Nanobody variants against a phosphoesterase

The target was a phosphoesterase from Eubacteriales Family XIII. Incertae Sedis.

Target sequence: MQILVLADTHGKLDEARRVILEHPDASYIIHLGNTFEDAFDLERQTSRAIIPVMGNNDGFGQIYGVPKDRVLTTSAGKIFLTHGHRYGVKSGWENLAYEARQKGCVAAFFGHTHQAVLGECDGITIFNPGSISYPRDGSNGSYGIVEIEDNKMNCYTVELGFE

Starting nanobody, numbered sequentially rather than by an antibody scheme: QVQLVESGGGMVQPGGSLRLSCAASGFTFRVRFESWVRRAPGKGPEWVSVIESYLGDKSYADSVEGRFTISRDNAKNTLYLQMNSLKPEDTALYYCARLVGGPPGLELYWGQGTQVTVSS

The two are predicted to dock like this:
Amino acid sequence: MQILVLADTHGKLDEARRVILEHPDASYIIHLGNTFEDAFDLERQTSRAIIPVMGNNDGFGQIYGVPKDRVLTTSAGKIFLTHGHRYGVKSGWENLAYEARQKGCVAAFFGHTHQAVLGECDGITIFNPGSISYPRDGSNGSYGIVEIEDNKMNCYTVELGFE
Amino acid sequence: QVQLVESGGGMVQPGGSLRLSCAASGFTFRVRFESWVRRAPGKGPEWVSVIESYLGDKSYADSVEGRFTISRDNAKNTLYLQMNSLKPEDTALYYCARLVGGPPGLELYWGQGTQVTVSS
Repeated sequence: MQILVLADTHGKLDEARRVILEHPDASYIIHLGNTFEDAFDLERQTSRAIIPVMGNNDGFGQIYGVPKDRVLTTSAGKIFLTHGHRYGVKSGWENLAYEARQKGCVAAFFGHTHQAVLGECDGITIFNPGSISYPRDGSNGSYGIVEIEDNKMNCYTVELGFE
Repeated sequence: QVQLVESGGGMVQPGGSLRLSCAASGFTFRVRFESWVRRAPGKGPEWVSVIESYLGDKSYADSVEGRFTISRDNAKNTLYLQMNSLKPEDTALYYCARLVGGPPGLELYWGQGTQVTVSS
């Protein structure tokens, strides 16, 4: 199974739309926030269901009843989905990994920093797809691919222009 | 003509249970989230619980986690809140809400509410 992971579009949707359309067989499409409304705009533009989370720029999201963090269950384990702004991800991953472990997760996916990350903290896979629209890591923009086969998870980043 | 109608409120002693229902009709766009929100006397709205329509994942406010359970019956287009171990602090007007994603964007719809009173 394949999962497409996007983050930090900030209203610039052209590349995200193209990438979604280029992955018709993805079982899930995740948008890790900023913005929550961008996920729904992309759903309308692509006719594909998208799993959103709230980012730090999403204002009064609590009155809409949207969860700030989510858990996706897969054959390779549970994945904690968050924007990350409430866990101090600019300063380290310990708080993020702790929350993911508390929820029985094997991985934590986050955004917020606009920097692609693949790492491990306290036995939790730490994955940020970067920003497809506004990278801050010297790339041309990026997104994530997760492949799950035989109960094993493989996460990797795809940089625009190197596909 | 969209409509959300809550029911199942009432008076109950501390430690008691109630099950709230929210019957929905007239919605034509994809439902994204369904939630319970409460308003206690003299206080503003407090989010209680939410269920997401695609993954079915659920979340609860800290004040109710372990005591309340949100669920949905798709055939009846009805949202439920099972409330156990009720406390006087749970006294409030309880509303259901729907967040719907359609052509104009996100729209939030509310019911009229059902009163829950926890008192000895």

All structures and binding outcomes here were estimated by computation, and none was measured.

1. The first variant carried Leu106→Arg in the binder's CDR3, where leucine had rested against target Phe36, Glu37 and Phe40. Predicted binding stayed about where it was, so the starting design remained the template. Arginine found no steady partner, and binder Phe33 and Leu99 lost target Phe36. However, binder Leu99 reached target Phe40 and binder Glu107 formed a salt bridge with target Arg44, which may have offset the losses.

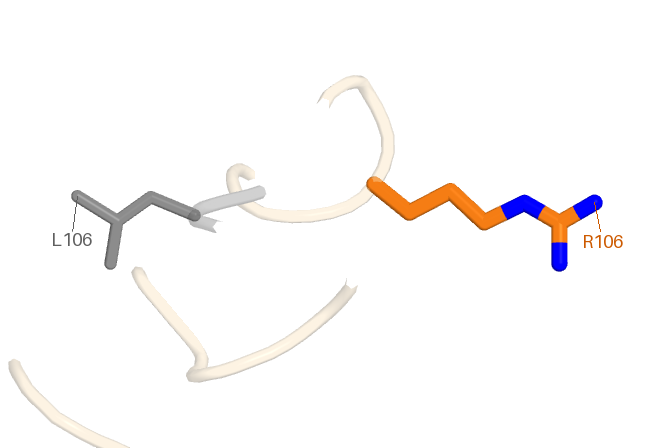
Leu106→Arg with the old binder laid onto the new pose, the old side chain gray and the new one orange; target residues, blue in close-ups, are too distant to be drawn here. Only one of the repeated predictions is pictured each time, with dashes for its possible hydrogen bonds; the text follows the consensus of the predictions, so the two can differ.

2. Gly101→Asn added a side chain at a CDR3 position that had no steady target contact. The predicted binding outlook was strongly positive, and this variant became the template. Asparagine packed against target Phe40 and Arg44 and hydrogen-bonded to Glu43, Arg44 and the Phe40 backbone. Its amide can both donate and accept hydrogen bonds, which probably suited this helix with its mixed charges.

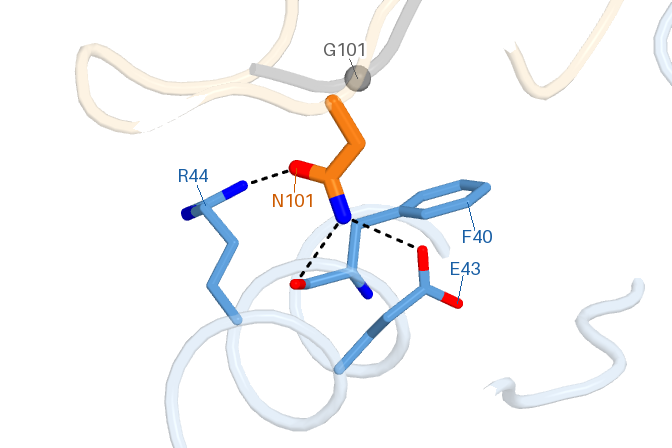
Gly101→Asn beside target Phe40, Glu43 and Arg44.

3. Phe33→Gln in CDR1 came with Pro103→Asn in CDR3. The phenylalanine had lain against target Phe36, Val66 and Pro67, while the proline only grazed target Arg44. The pair was predicted to make the nanobody a far weaker binder and was dropped. The variant could not be placed reliably on the target. Losing an aromatic ring from a hydrophobic patch was a plausible cause, but neither edit was tested alone.

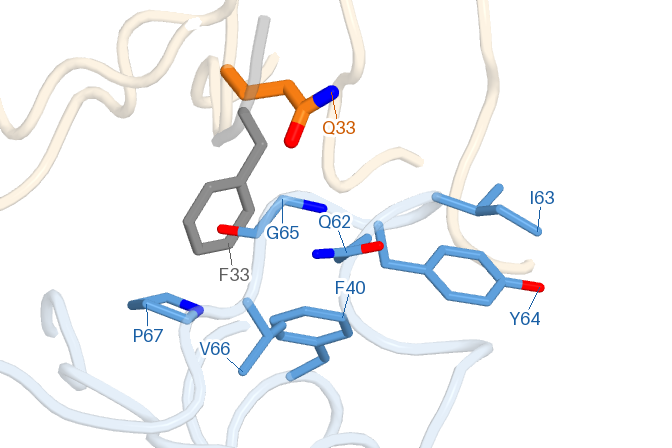
Phe33→Gln with target Phe40 and the stretch from Gln62 to Pro67.

4. Leu108→Lys replaced a CDR3 leucine that touched target Tyr64. With this edit, modelled binding improved, and Lys108 joined Asn101 in the template. Lysine contacted both Phe60 and Tyr64 of the target, probably because its long, flexible chain could lie along two rings. Binder Trp47 also gained target Ile63, while binder Ala97 packed against target Tyr64 and binder Trp110 hydrogen-bonded to it.

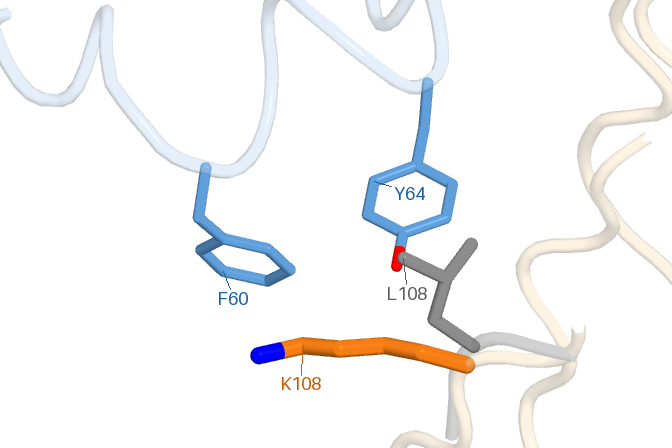
Leu108→Lys beside target Phe60 and Tyr64.

5. Asn101→Met and Lys108→Trp changed two CDR3 residues, the first hydrogen-bonded to target Phe40, Glu43 and Arg44, the second lying against target Phe60 and Tyr64. Binding was expected to fall sharply, so the template was kept. Methionine preserved the packing at 101 but none of the hydrogen bonds. Tryptophan touched target Ile63, Tyr64 and Val66 but missed Phe60, and binder Val37 and Trp47 lost target Ile63. Either edit could have been responsible.

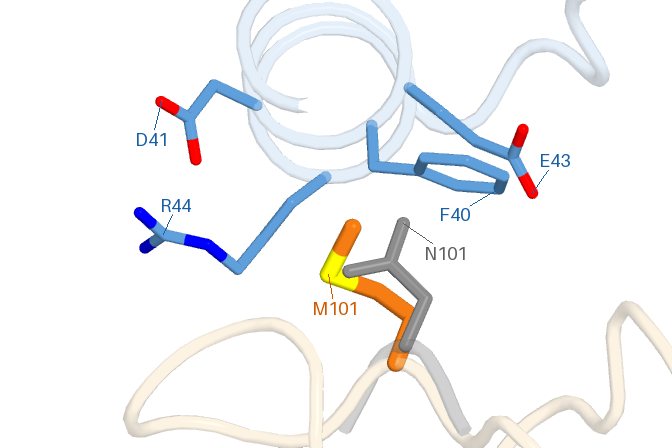
Asn101→Met with target Phe40, Asp41, Glu43 and Arg44.

6. Leu99→Trp enlarged a CDR3 residue that sat against target Tyr64. Computed binding went down steeply, and leucine stayed. Tryptophan contacted target Ile63 instead, while binder framework residues Val37 and Pro45 lost that same partner and binder Phe33 lost target Pro67. Despite some new contacts, the bulky indole seemed to disturb the fit of its neighbours.

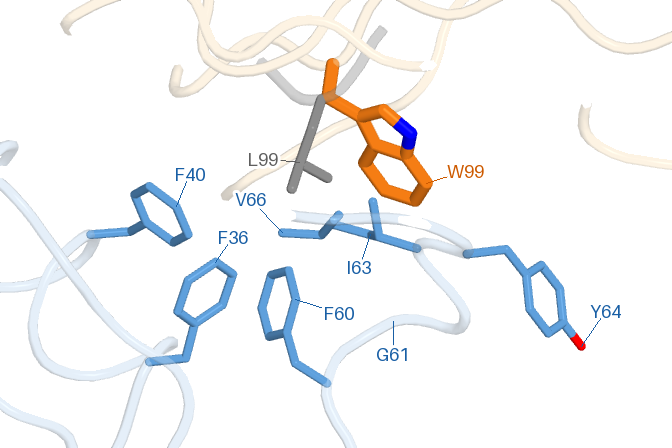
Leu99→Trp among target residues including Phe36, Phe40, Phe60, Ile63 and Tyr64.

7. Arg32→Ile and Phe33→Ile were made together in CDR1. The arginine had packed against target Phe40, formed a salt bridge with Glu43 and hydrogen-bonded to the Ile50 backbone; the phenylalanine had touched target Phe40, Val66 and Pro67. The predicted outlook was negative, and neither edit was kept. The pose shifted, leaving Ile32 with only target Phe40, Ile33 with only target Gly65, and several framework contacts to target Ile63 gone. The missing charge, the missing ring or both may have mattered.

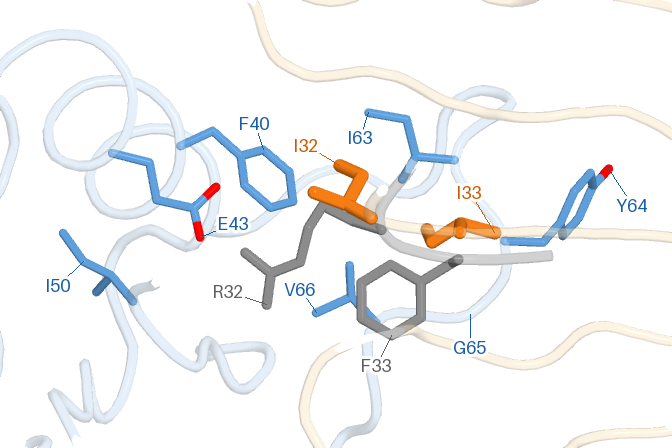
Arg32→Ile and Phe33→Ile with target Phe40, Glu43, Ile50 and Ile63 through Val66.

8. Leu55→Phe altered a CDR2 residue nestled against Tyr28, Ile51 and Leu72 on the target's strands. It rendered the nanobody much less potent in predicted binding and was set aside. Phenylalanine kept only target Ile51, binder Tyr54 lost target Tyr28, and binder Glu52 no longer packed against target Arg70. A broad, rigid ring probably fitted this surface less well than leucine.

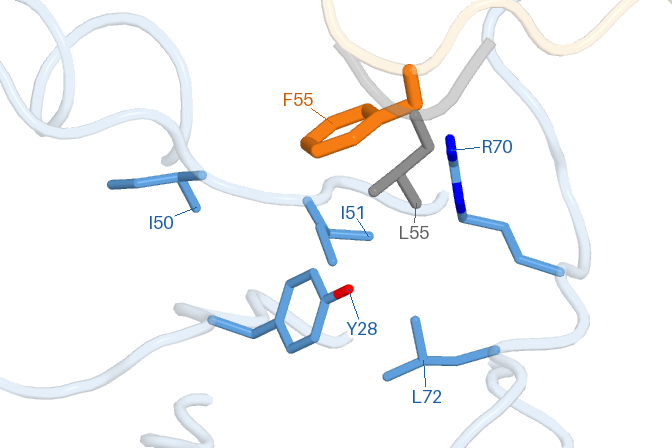
Leu55→Phe with target Tyr28, Ile50, Ile51, Arg70 and Leu72.

9. Lys108→Arg kept the positive charge at the CDR3 position touching target Phe60 and Tyr64. With arginine, modelled binding weakened, so lysine remained. Only the Tyr64 contact survived, suggesting that charge alone was not enough and that reaching both rings mattered.

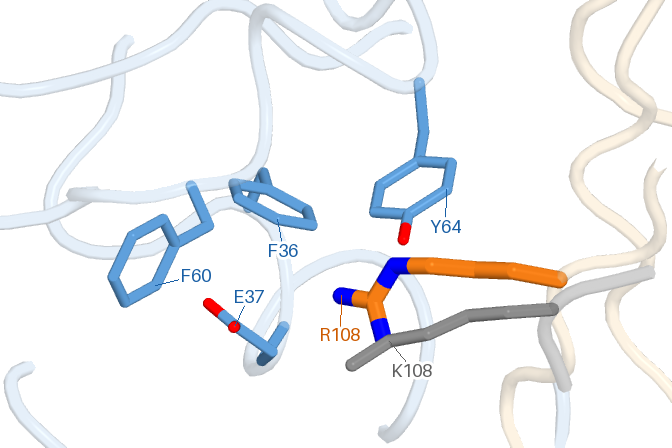
Lys108→Arg with target Phe36, Glu37, Phe60 and Tyr64.

10. Lys108→Trp, this time alone, replaced the same lysine against target Phe60 and Tyr64. The model expected binding to fall a long way, and the template was unchanged. Tryptophan merely brushed target Ile63, which binder Val37 and Pro45 lost, probably because the large ring was hard to accommodate. This edit could have sufficed for the drop in variant 5, leaving the effect of Met101 unresolved.

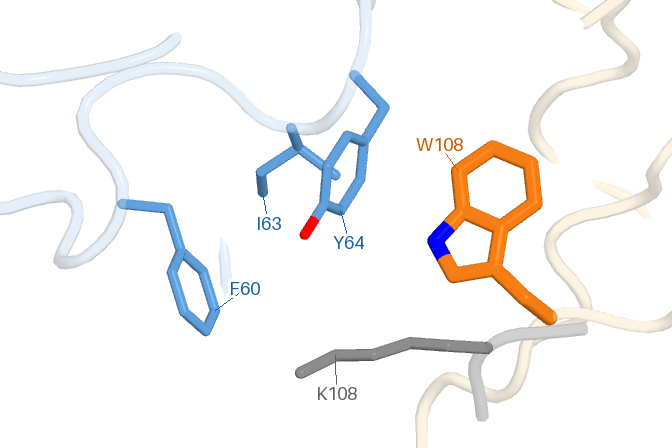
Lys108→Trp beside target Phe60, Ile63 and Tyr64.

11. Leu106→Pro changed a CDR3 leucine that now contacted target Phe40 and Phe60. Predicted binding went down, and the edit was not carried forward. Proline kept both partners, and binder Pro104 even gained a backbone hydrogen bond to target Arg44, so the contacts did not explain the result. Proline's restricted backbone may have suited the loop poorly.

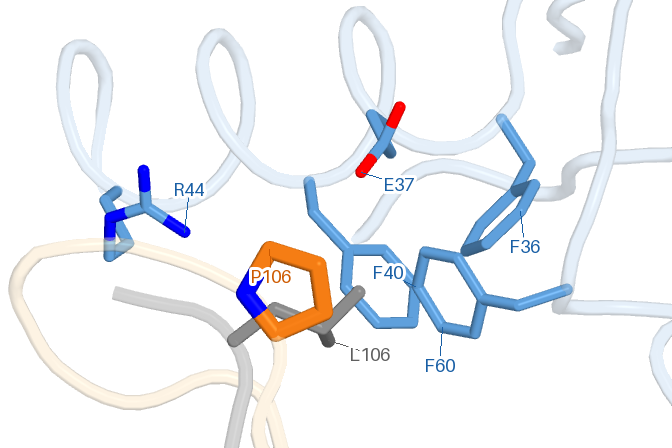
Leu106→Pro with target Phe36, Glu37, Phe40, Arg44 and Phe60.

12. Ser35→Tyr in CDR1 was paired with Asn101→Phe in CDR3. The serine had only skimmed target Ile63 and Tyr64, whereas the asparagine hydrogen-bonded to target Phe40, Glu43 and Arg44. The computed outlook was strongly negative, and the template stood. No trustworthy binding arrangement emerged. A phenyl ring cannot replace an amide's hydrogen bonds, and tyrosine may have crowded position 35, but the two effects could not be separated.

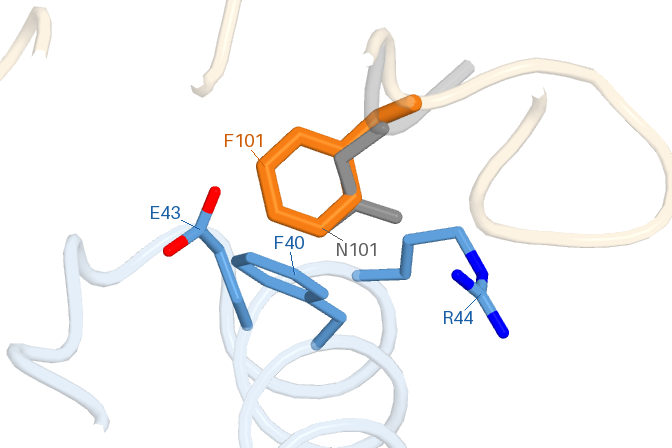
Asn101→Phe, with the variant laid onto the template's pose, beside target Phe40, Glu43 and Arg44.

13. Phe33→Gly and Leu55→Tyr altered the CDR1 contact with target Phe40, Val66 and Pro67 and the CDR2 contact with target Tyr28, Ile51 and Leu72. Together they were predicted to make binding far weaker, and both were discarded. The complex was too uncertain for new contacts to be read. Emptying one hydrophobic site while adding bulk at another may have been the cause, with each edit's share unknown.

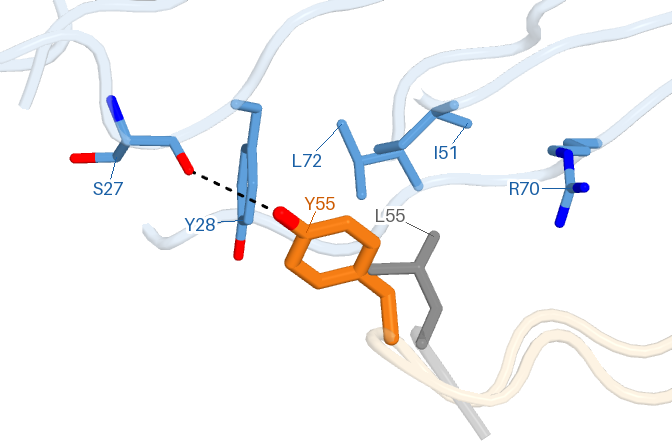
Leu55→Tyr with target Ser27, Tyr28, Ile51, Arg70 and Leu72.

14. Arg30→Phe replaced a CDR1 arginine that formed a salt bridge with target Glu43. With this edit, predicted binding held roughly steady, and the template kept arginine. Phenylalanine made only glancing contact with Glu43. The bridge apparently contributed little, perhaps because binder Arg32 and Asn101 also engaged that glutamate.

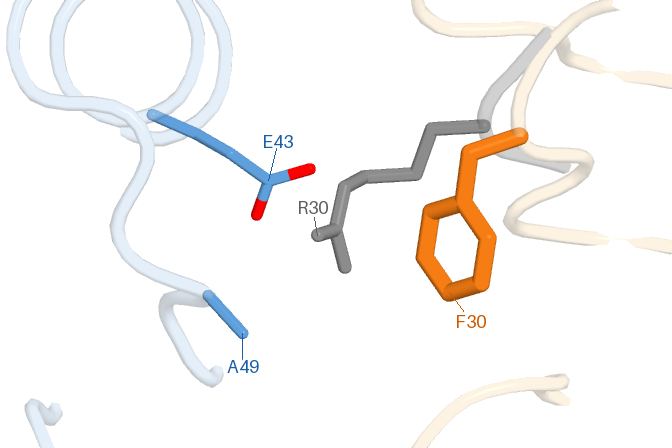
Arg30→Phe beside target Glu43 and Ala49.

15. Arg32→Lys in CDR1 came with Leu106→Ile in CDR3. The arginine had contacted target Phe40, Glu43 and the Ile50 backbone, and the leucine target Phe40 and Phe60. Binding was expected to rise substantially, and both edits entered the template. Lysine retained the Phe40 packing and Glu43 salt bridge without the backbone hydrogen bond, while isoleucine kept both rings and added target Glu37. Binder Ser35 gained a hydrogen bond to the target's Tyr64 backbone and binder Tyr54 one to target Glu43, although binder Arg30 lost its salt bridge. These conservative changes may have let the whole interface settle better, but neither could be credited alone.

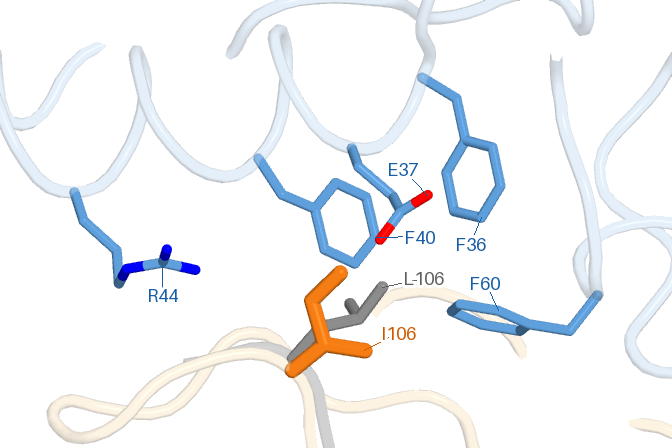
Leu106→Ile with target Phe36, Glu37, Phe40, Arg44 and Phe60.

16. Asn101→Trp replaced the CDR3 amide bonded to target Glu43, Arg44 and the Phe40 backbone. Modelled binding went down sharply, so asparagine stayed. Tryptophan lay against all three residues but hydrogen-bonded to none, and binder Lys32 lost target Phe40. This single edit suggested that bulk could not substitute for a compact polar group here.

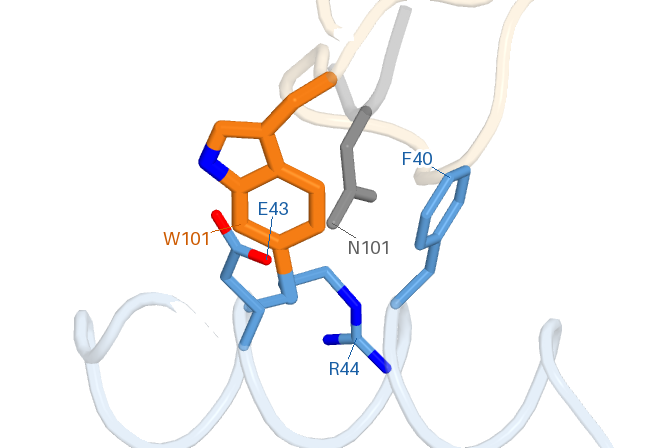
Asn101→Trp beside target Phe40, Glu43 and Arg44.

17. Arg30→Tyr changed a CDR1 residue that by now only grazed target Arg44. The predicted outlook was neutral, and the template was retained. Tyrosine made no lasting target contact, consistent with position 30 lying at the edge of the interface.

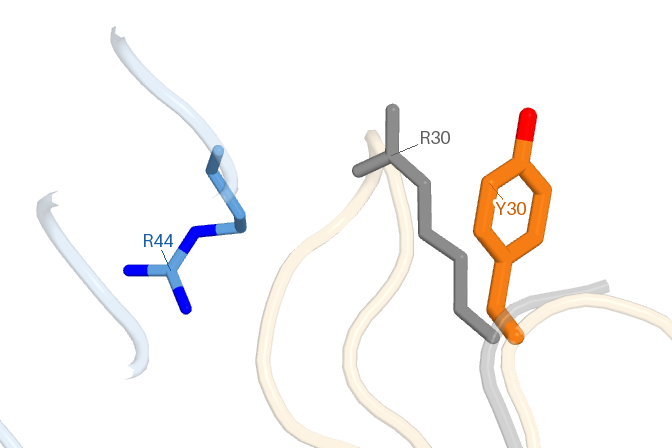
Arg30→Tyr near target Arg44.

The best design overall was variant 15, which differed from the start by Arg32→Lys, Gly101→Asn, Leu106→Ile and Leu108→Lys. It was predicted to bind far better than the starting nanobody, with a confidently modelled interface.

Final sequence: QVQLVESGGGMVQPGGSLRLSCAASGFTFRVKFESWVRRAPGKGPEWVSVIESYLGDKSYADSVEGRFTISRDNAKNTLYLQMNSLKPEDTALYYCARLVNGPPGIEKYWGQGTQVTVSS

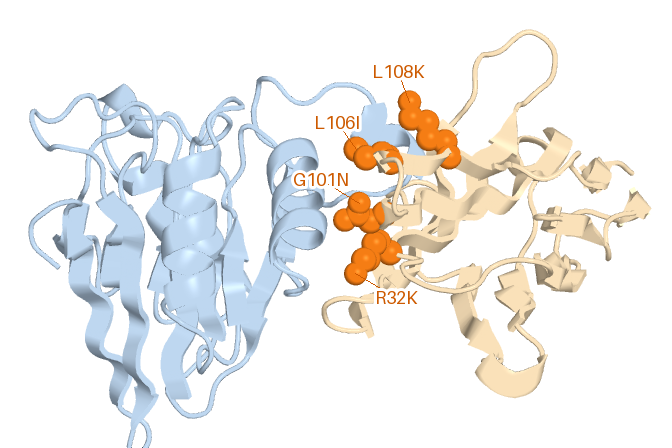
The whole final complex, with the target pale blue, the binder pale orange and the side chains that differ from the start as orange spheres.

For the target helix bearing Phe40, Glu43 and Arg44, the predictions favored a compact hydrogen-bonding asparagine at binder position 101. For target Phe60 and Tyr64, they favored lysine at 108, the only residue tried there that reached both rings. Lysine at 32 and isoleucine at 106 were favored as a pair, supplying a salt bridge to target Glu43 and hydrophobic packing around target Phe40.

The favored design also kept an aromatic Phe33 against the target's Val66 and Pro67, Leu55 on its strands and Leu99 among its aromatic rings. Binder Val37, Pro45, Trp47 and Trp110 surrounded target Ile63, and binder Glu52 and Asp57 paired with target Arg70, though none of these six was edited. Position 30 tolerated both aromatic replacements. The predictions argued against larger aromatic side chains at 55, 99, 101 and 108, arginine at 108 and proline at 106, and, on the evidence of paired edits only, against removing the ring at 33.